Researcher: The target is DNA-directed RNA polymerase subunit beta from Nocardia: MAMVDDTLGAITMPAELAARVRLHMQRQGIRLGPIISHPRSSRWTWLVRPDIPDDVATFARLFRAQIAVARPGGEIALPSPVRRHRGFRCWSQAPADGYRPSGMVVLTAVDACGGLSRRHRC

The starting minibinder is: SEDEQVLEVISNVLQGFLSDDPRKALRAARRKLRKMNKKSPKYRELARDLADFFKNNKVGDDPELIEEVREFIEELEEILAQ

The two are predicted to dock like this:
Amino acid sequence: MAMVDDTLGAITMPAELAARVRLHMQRQGIRLGPIISHPRSSRWTWLVRPDIPDDVATFARLFRAQIAVARPGGEIALPSPVRRHRGFRCWSQAPADGYRPSGMVVLTAVDACGGLSRRHRC
Amino acid sequence: SEDEQVLEVISNVLQGFLSDDPRKALRAARRKLRKMNKKSPKYRELARDLADFFKNNKVGDDPELIEEVREFIEELEEILAQ
Repeated sequence: MAMVDDTLGAITMPAELAARVRLHMQRQGIRLGPIISHPRSSRWTWLVRPDIPDDVATFARLFRAQIAVARPGGEIALPSPVRRHRGFRCWSQAPADGYRPSGMVVLTAVDACGGLSRRHRC
Repeated sequence: SEDEQVLEVISNVLQGFLSDDPRKALRAARRKLRKMNKKSPKYRELARDLADFFKNNKVGDDPELIEEVREFIEELEEILAQ
């Protein structure tokens, strides 16, 4: 279990979007850092350096786009080294060194992939 | 502040995906929502955003968790009907 604080943040998003974001970052030469897969909810979580403005308008807009940003005081359950069940948390990108991308860099990649578009057509 | 209350509710919903105890996280989100000013436009807007979120996102396949989400959705819909 890790704690969200001023050095460790997290951004979670739908897995389909996350796969596009990963490819985009790789194409741009941006290191990925650690990524957790949550198979039972079909979401991926990037571990990031927390630099996203902590204001309600930003977080709510992201939430409406199905992108959630962890706040200080939250907990992050990390993948266990002992596998238990199919569908358990696992690393889509294992940690290698202390590197984590900027949260804003990840969100910029999300935007480049169309993940922040909130056009409602009704 | 109401802004901090909104952020706390959203943060607890997110903890349903990130923590080892998603049911505890969802119960915390419900408690914090209930403490908000019921006459505030932010309360109703948040309830709408949460209802939309849970209808479009699966939190897992634990039957007890699914039932708690259903109960939460019913509470949100009651808020929006008032």

Modeller: All structures and binding changes here are computed, and none is confirmed by measurement.

Researcher: Imagine a binder that differs from the start only by N56→R. How would its affinity compare?

Modeller: Its predicted affinity is higher. On the binder's third helix, N56 only grazes target Q66. The longer arginine rests against Q66 and hydrogen-bonds to the backbone of target R64, which plausibly outweighs the nearby positive charge of target R118. This mutant becomes the best design so far.

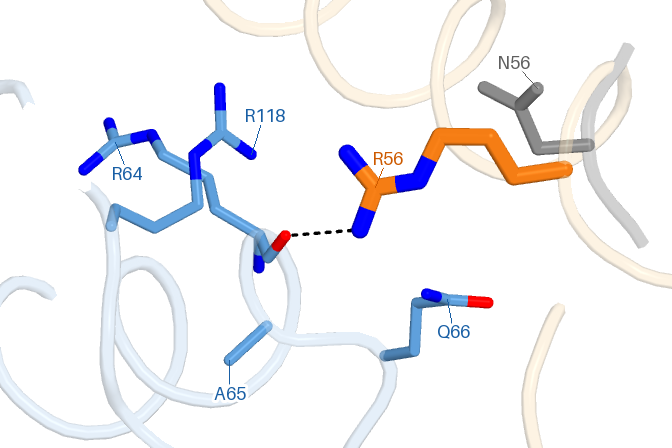
N56→R with target R64, Q66 and R118, showing the old side chain in gray, the new one in orange and target residues in blue. Here and below, any dashes link polar atoms that lie close in one sampled model; the discussion ignores those that don't recur across predictions.

Researcher: Would S19→T count as an affinity-maturing change?

Modeller: No, it erodes predicted affinity. This loop serine lightly brushes target E75, A77 and R89. Threonine settles against target M1 and E75, but binder R56 loses its hydrogen bond and binder D61 its salt bridge with target R40. Those losses may outweigh the local packing, so serine stays.

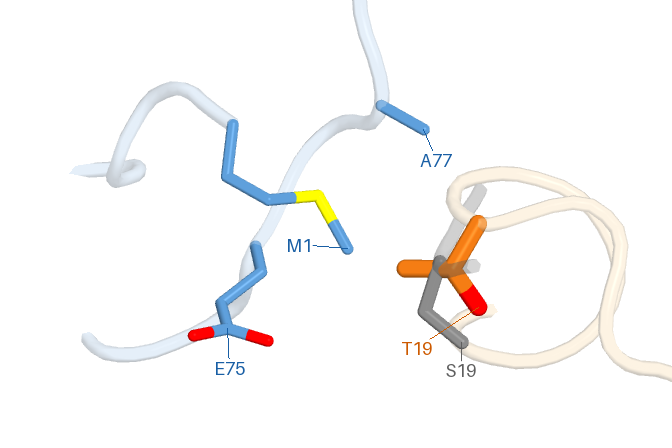
S19→T with target M1, E75 and A77.

Researcher: True or false: compared with the best design so far, R56→E changes binding very little.

Modeller: False; predicted binding deteriorates. Glutamate hardly reaches target Q66 and lacks arginine's hydrogen bond, while binder D61 also loses hold of target R40. A negative charge might seem suited to nearby target R118, but arginine's reach and hydrogen bonding apparently matter more. R56 stays.

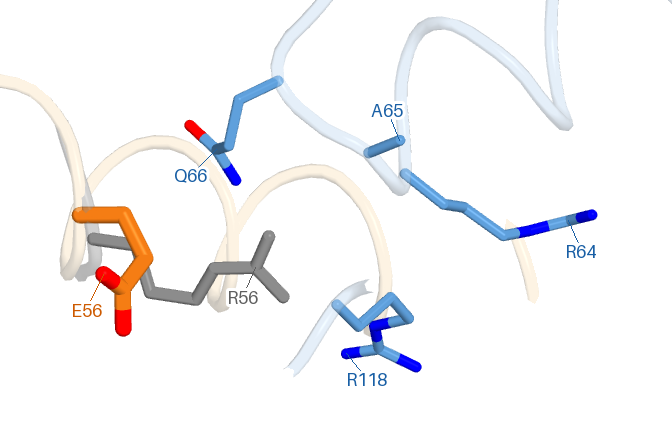
R56→E with target R64, Q66 and R118.

Researcher: So if I introduce E45→S, does binding go down?

Modeller: Yes, it is predicted to drop. E45, on the binder's third helix, forms a salt bridge with target R64. Serine is short and neutral and makes no lasting target contact, so the missing charge pair is the likely cost. E45 is retained.

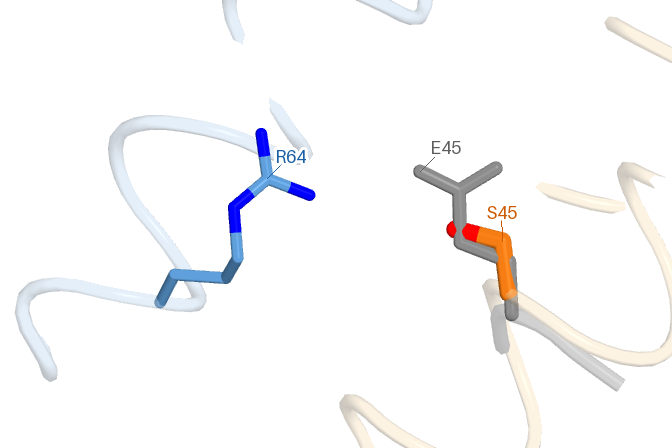
E45→S with target R64.

Researcher: Picture the best design so far with only G60→D added. How does its affinity compare?

Modeller: It is higher in the prediction. The loop glycine only skims target R40 and S41, whereas aspartate supplies a carboxylate that pairs with R40, probably the main benefit. Binder L18 also gains contact with target I76, and binder F53 with target R43 and Q66. D60 is carried forward alongside R56.

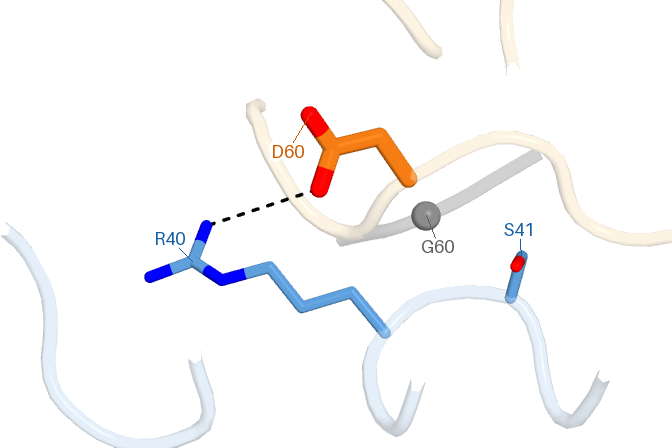
G60→D with target R40 and S41.

Researcher: Would S11→N mature affinity?

Modeller: No, it sharply erodes predicted affinity, and S11 stays. At this first-helix position, both side chains lie against target R71. Elsewhere, binder F17, L18 and F53 lose contact with target R43, I76 and Q66, respectively. The larger side chain may shift how this design sits, though the local contact does not explain the loss.

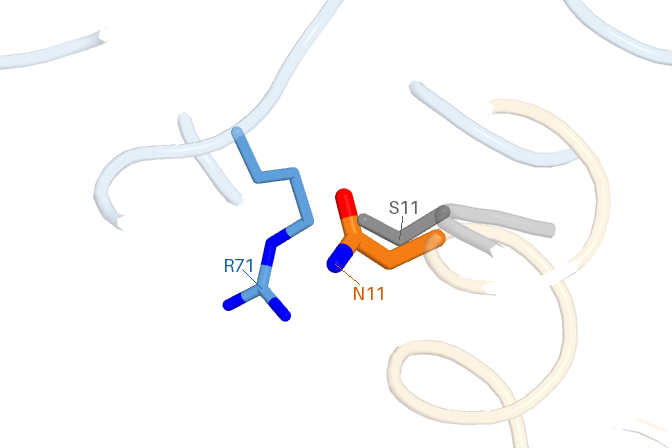
S11→N with target R71.

Researcher: True or false: S11→L makes little difference to binding.

Modeller: False; modelled binding deteriorates greatly. Serine sits against target R71, but the leucine mutant cannot be placed reliably on the target, so its contacts are unknown. A bulky nonpolar group may fit poorly beside that arginine. The mutation is dropped.

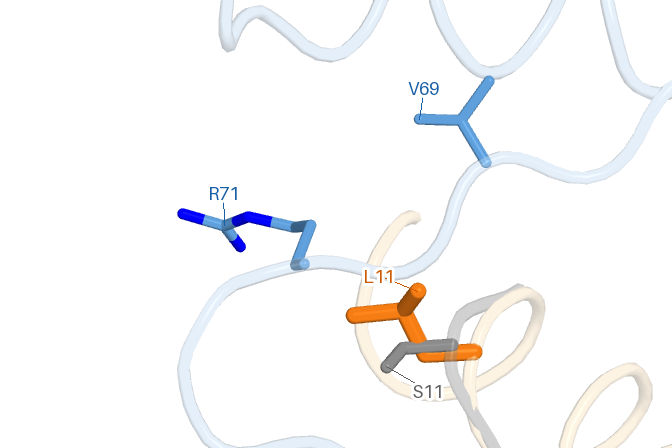
S11→L with target V69 and R71.

Researcher: If I introduce V6→I, does binding go down?

Modeller: Yes, computed binding drops. Both valine and isoleucine touch target V56 from the binder's first helix. The extra carbon finds no new partner, and the contacts do not reveal why it hurts. V6 remains.

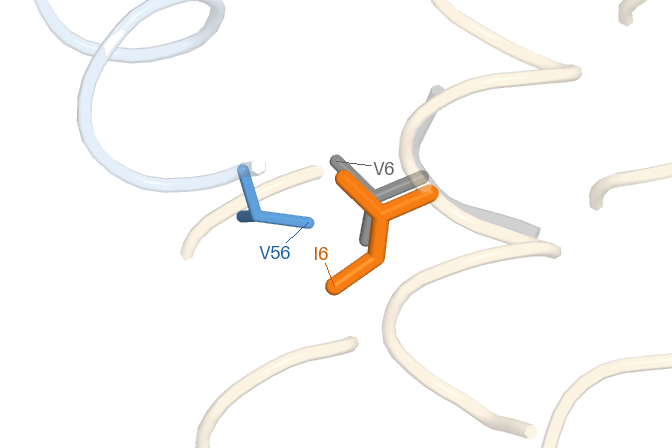
V6→I with target V56.

Researcher: Suppose the only change is D60→N. How would affinity compare?

Modeller: Expected affinity is lower. Asparagine is about the same size and still touches target R40, but cannot form the salt bridge. Binder K58 gains contact with target S41, while binder F53 loses target Q66. Since both glycine and asparagine trail aspartate, charge seems to be what this loop position contributes. D60 stays.

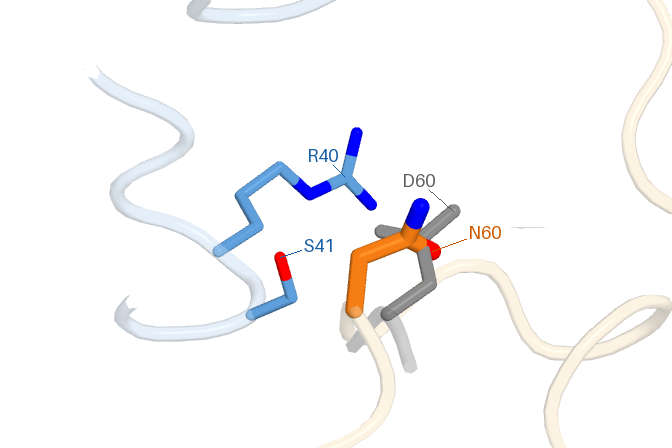
D60→N with target R40 and S41.

Researcher: Is D49→E an affinity-maturing change?

Modeller: No, predicted affinity falls steeply. From the binder's third helix, D49 lies against target F63 and R64 and forms a salt bridge with the latter. Glutamate keeps the bridge but loses F63. Binder V13, F17 and L18 also part from target F63, R43 and I76, respectively. The extra length may disturb the fit despite the unchanged charge, so D49 is kept.

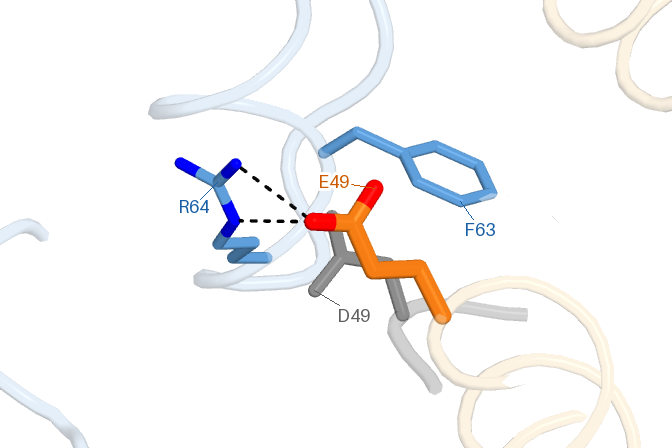
D49→E with target F63 and R64.

Researcher: True or false: D49→A changes binding very little.

Modeller: False; predicted binding is far weaker. Alanine has no charge to pair with target R64 and scarcely reaches it or target F63. Binder F17 and L18 again lose target R43 and I76. Together with the glutamate mutant, this suggests that the position needs both aspartate's charge and its length. D49 stays.

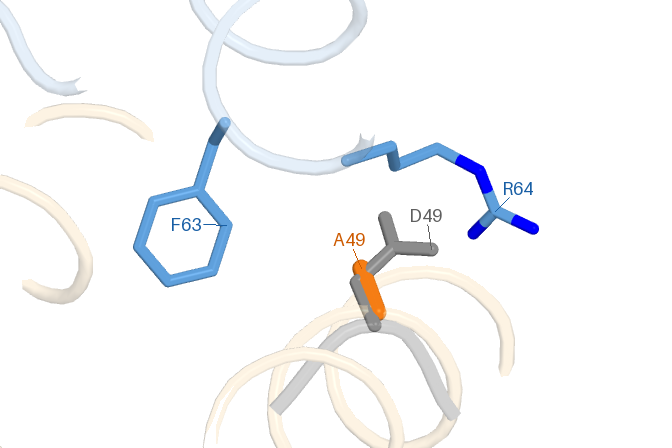
D49→A with target F63 and R64.

Researcher: So if I introduce Q15→M/L33→F/F54→L/R56→N, does binding go down?

Modeller: Yes, it drops heavily in the prediction. On the binder's first helix, Q15 touches target G74 and E75 and hydrogen-bonds to the E75 backbone. Methionine cannot replace that bond and lies against target T12 and A70 instead. Binder N56 gives up arginine's contact with target Q66. Binder positions 33 and 54, on the second and third helices, have no stable target contact before or after.

Nearby, binder L14 trades target V69 and A70 for R43, binder F17 loses target S41, and binder L18 gains target T12 and H38. The lost contacts may contribute, but no single mutation can be blamed for the whole drop. None is kept.

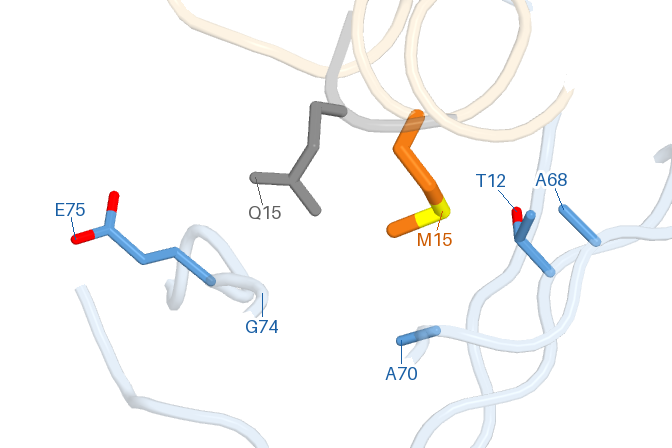
Q15→M with target T12, A70, G74 and E75.

Researcher: Imagine the best design so far with S11→N/L14→D/G16→L/S19→T. How would its affinity compare?

Modeller: Predicted affinity is higher, and all four are carried forward. On the binder's first helix, L14 touches target T12, A68, V69 and A70. Aspartate keeps A68 and hydrogen-bonds to the V69 backbone, exchanging broad nonpolar contact for a directional bond. In the binder's loop, T19 hydrogen-bonds to target E75, replacing a bond from the S19 backbone to target R89. Binder N11 still meets target R71, and position 16 makes no steady contact either way.

Binder F17 gains target T12, binder L18 swaps target I76 for A70, and binder F53 loses target R43 and Q66. The new hydrogen bonds may help, but the credit belongs to the set. S11→N and S19→T each fare worse alone, so their effects seem to depend on the surrounding sequence.

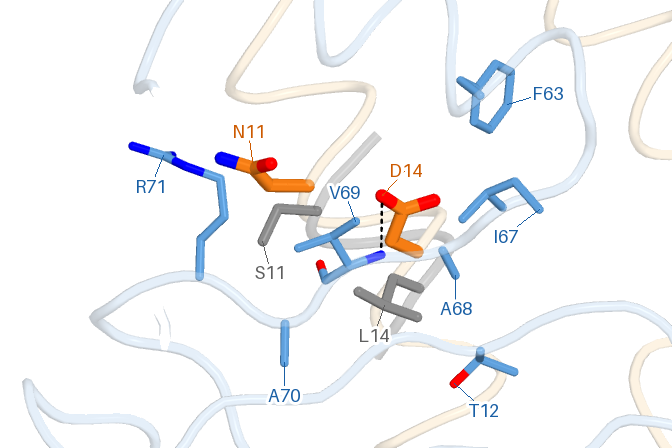
L14→D and S11→N with target T12, A68, V69, A70 and R71.

Researcher: Would N11→Y mature affinity in that design?

Modeller: No, it erodes modelled affinity. Tyrosine lies against target R71 just as asparagine does. Binder L7 picks up target D55, while binder F17 loses target T12. As with leucine, bulk here may nudge the helix out of place. N11 stays.

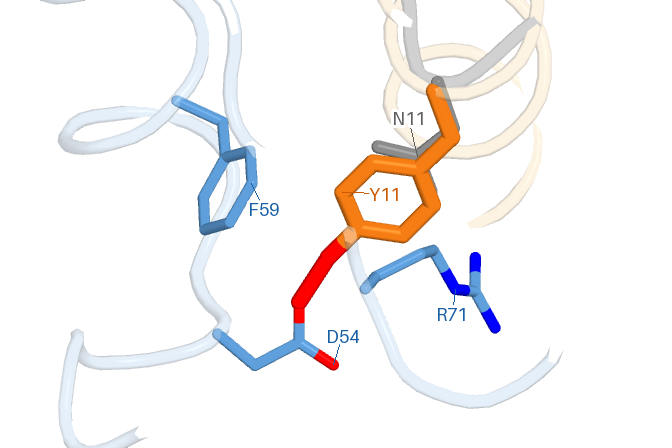
N11→Y with target D54, F59 and R71.

Researcher: True or false: N11→S changes binding very little.

Modeller: True, according to the prediction. Serine keeps the contact with target R71, and the other contacts hold. Asparagine therefore seems unnecessary for the combined mutant's gain, yet its earlier large penalty is absent here, for reasons the local contact does not show. The best design so far keeps N11.

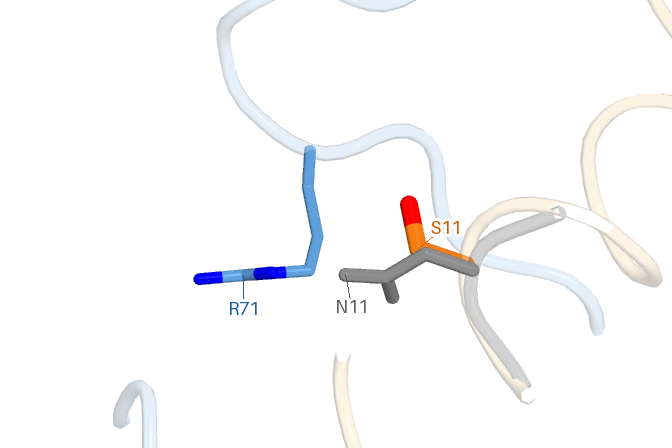
N11→S with target R71.

Researcher: If I introduce L18→P, does binding go down?

Modeller: Yes, it is expected to drop sharply. At the end of the binder's first helix, L18 rests on target A70 and shares a backbone hydrogen bond with target A77. The proline mutant has no dependable bound arrangement to inspect. Proline lacks an amide hydrogen and restricts the backbone, so it could disrupt both that pairing and the helix. L18 is retained.

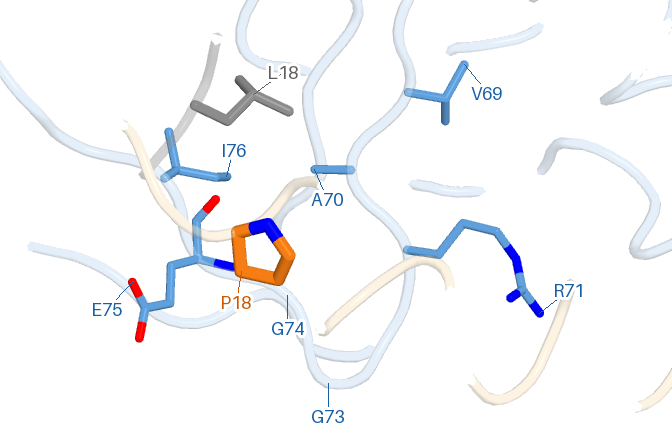
L18→P, laid onto the earlier design's pose, with target A70, G74, E75 and I76.

Researcher: Consider a version differing only by L7→V. How does its affinity compare?

Modeller: Its predicted affinity is much lower. L7 reaches from the binder's first helix to target F59 and R71. Valine is shorter and less favorable in helices, so it may leave that space unfilled, although this mutant's placement is too uncertain to tell. L7 stays.

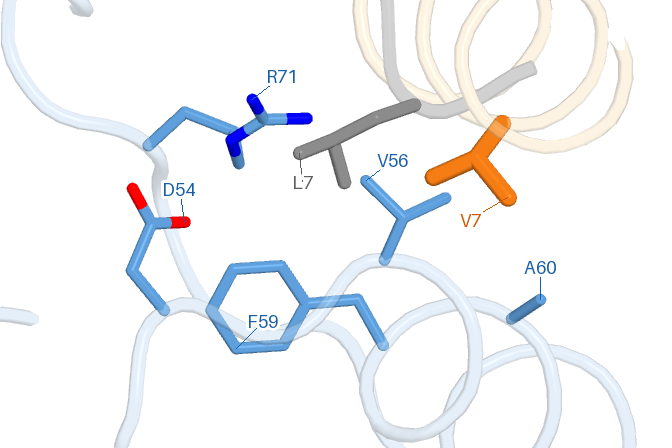
L7→V with target V56, F59 and R71.

Researcher: Would I10→V be considered affinity-maturing?

Modeller: No, it severely erodes computed affinity. Binder I10, on the first helix, spans target A60 and F63. Valine, one carbon smaller, keeps only F63. Binder F17 and D20 also lose target T12 and M1, respectively. Isoleucine's full reach appears necessary to cover this hydrophobic patch, and it is kept.

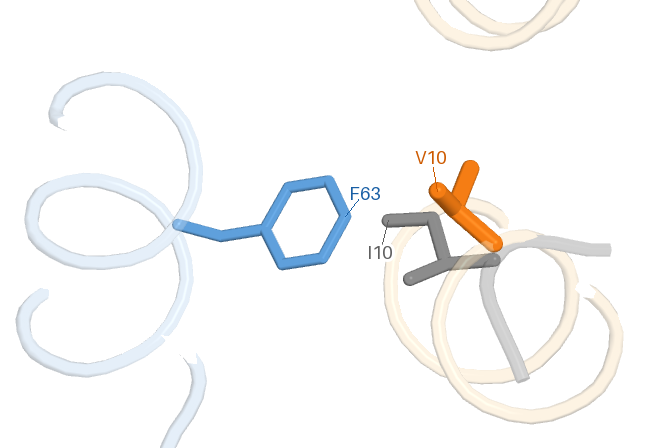
I10→V with target F63, showing the old binder laid onto the new pose.

Researcher: True or false: D61→S leaves binding nearly unchanged.

Modeller: True; predicted binding holds steady. This loop aspartate forms a salt bridge with target R40 in the starting design, but now only grazes it. Serine makes no lasting contact, and binder F17 loses target T12 without evident cost. Binder D60 now pairs with target R40, which may make its neighbor dispensable. With no clear gain, D61 stays.

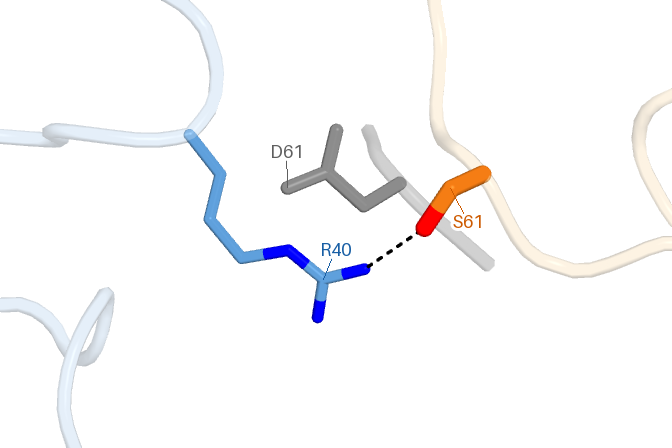
D61→S with target R40.

Researcher: Which design is best overall?

Modeller: The one carrying S11→N/L14→D/G16→L/S19→T/N56→R/G60→D. It is predicted to bind far better than the start, and its interface is modelled with confidence.

Its sequence is: SEDEQVLEVINNVDQLFLTDDPRKALRAARRKLRKMNKKSPKYRELARDLADFFKRNKVDDDPELIEEVREFIEELEEILAQ

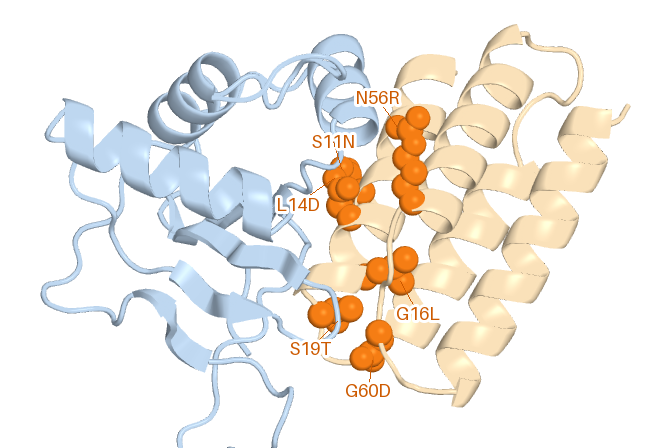
The final complex, with the target in pale blue, the binder in pale orange and side chains that differ from the start as orange spheres.

Researcher: What does this target want from a binder?

Modeller: The predictions favor a closely fitted hydrophobic face over target V56, F59, A60 and F63. Binder V6, L7 and I10 each do better than a close chemical relative, while binder V13, L50 and F53 gather around target F63.

They also favor hydrogen bonds to the target backbone at V69, E75 and A77, supplied by binder D14, Q15 and the main chain of L18, with binder T19 bonding to target E75. Support for binder D14 and T19 comes only from a combined mutant.

Acidic side chains should meet the target's arginines: binder E45 and the shorter D49 at target R64, and binder D60 at target R40. Binder position 56 instead prefers arginine against target Q66, despite the positive charge nearby.

The predictions argue against neutralizing those three acids or resizing the side chains at binder positions 6, 7, 10 and 49. They also disfavor leucine or tyrosine at binder position 11 and proline at 18.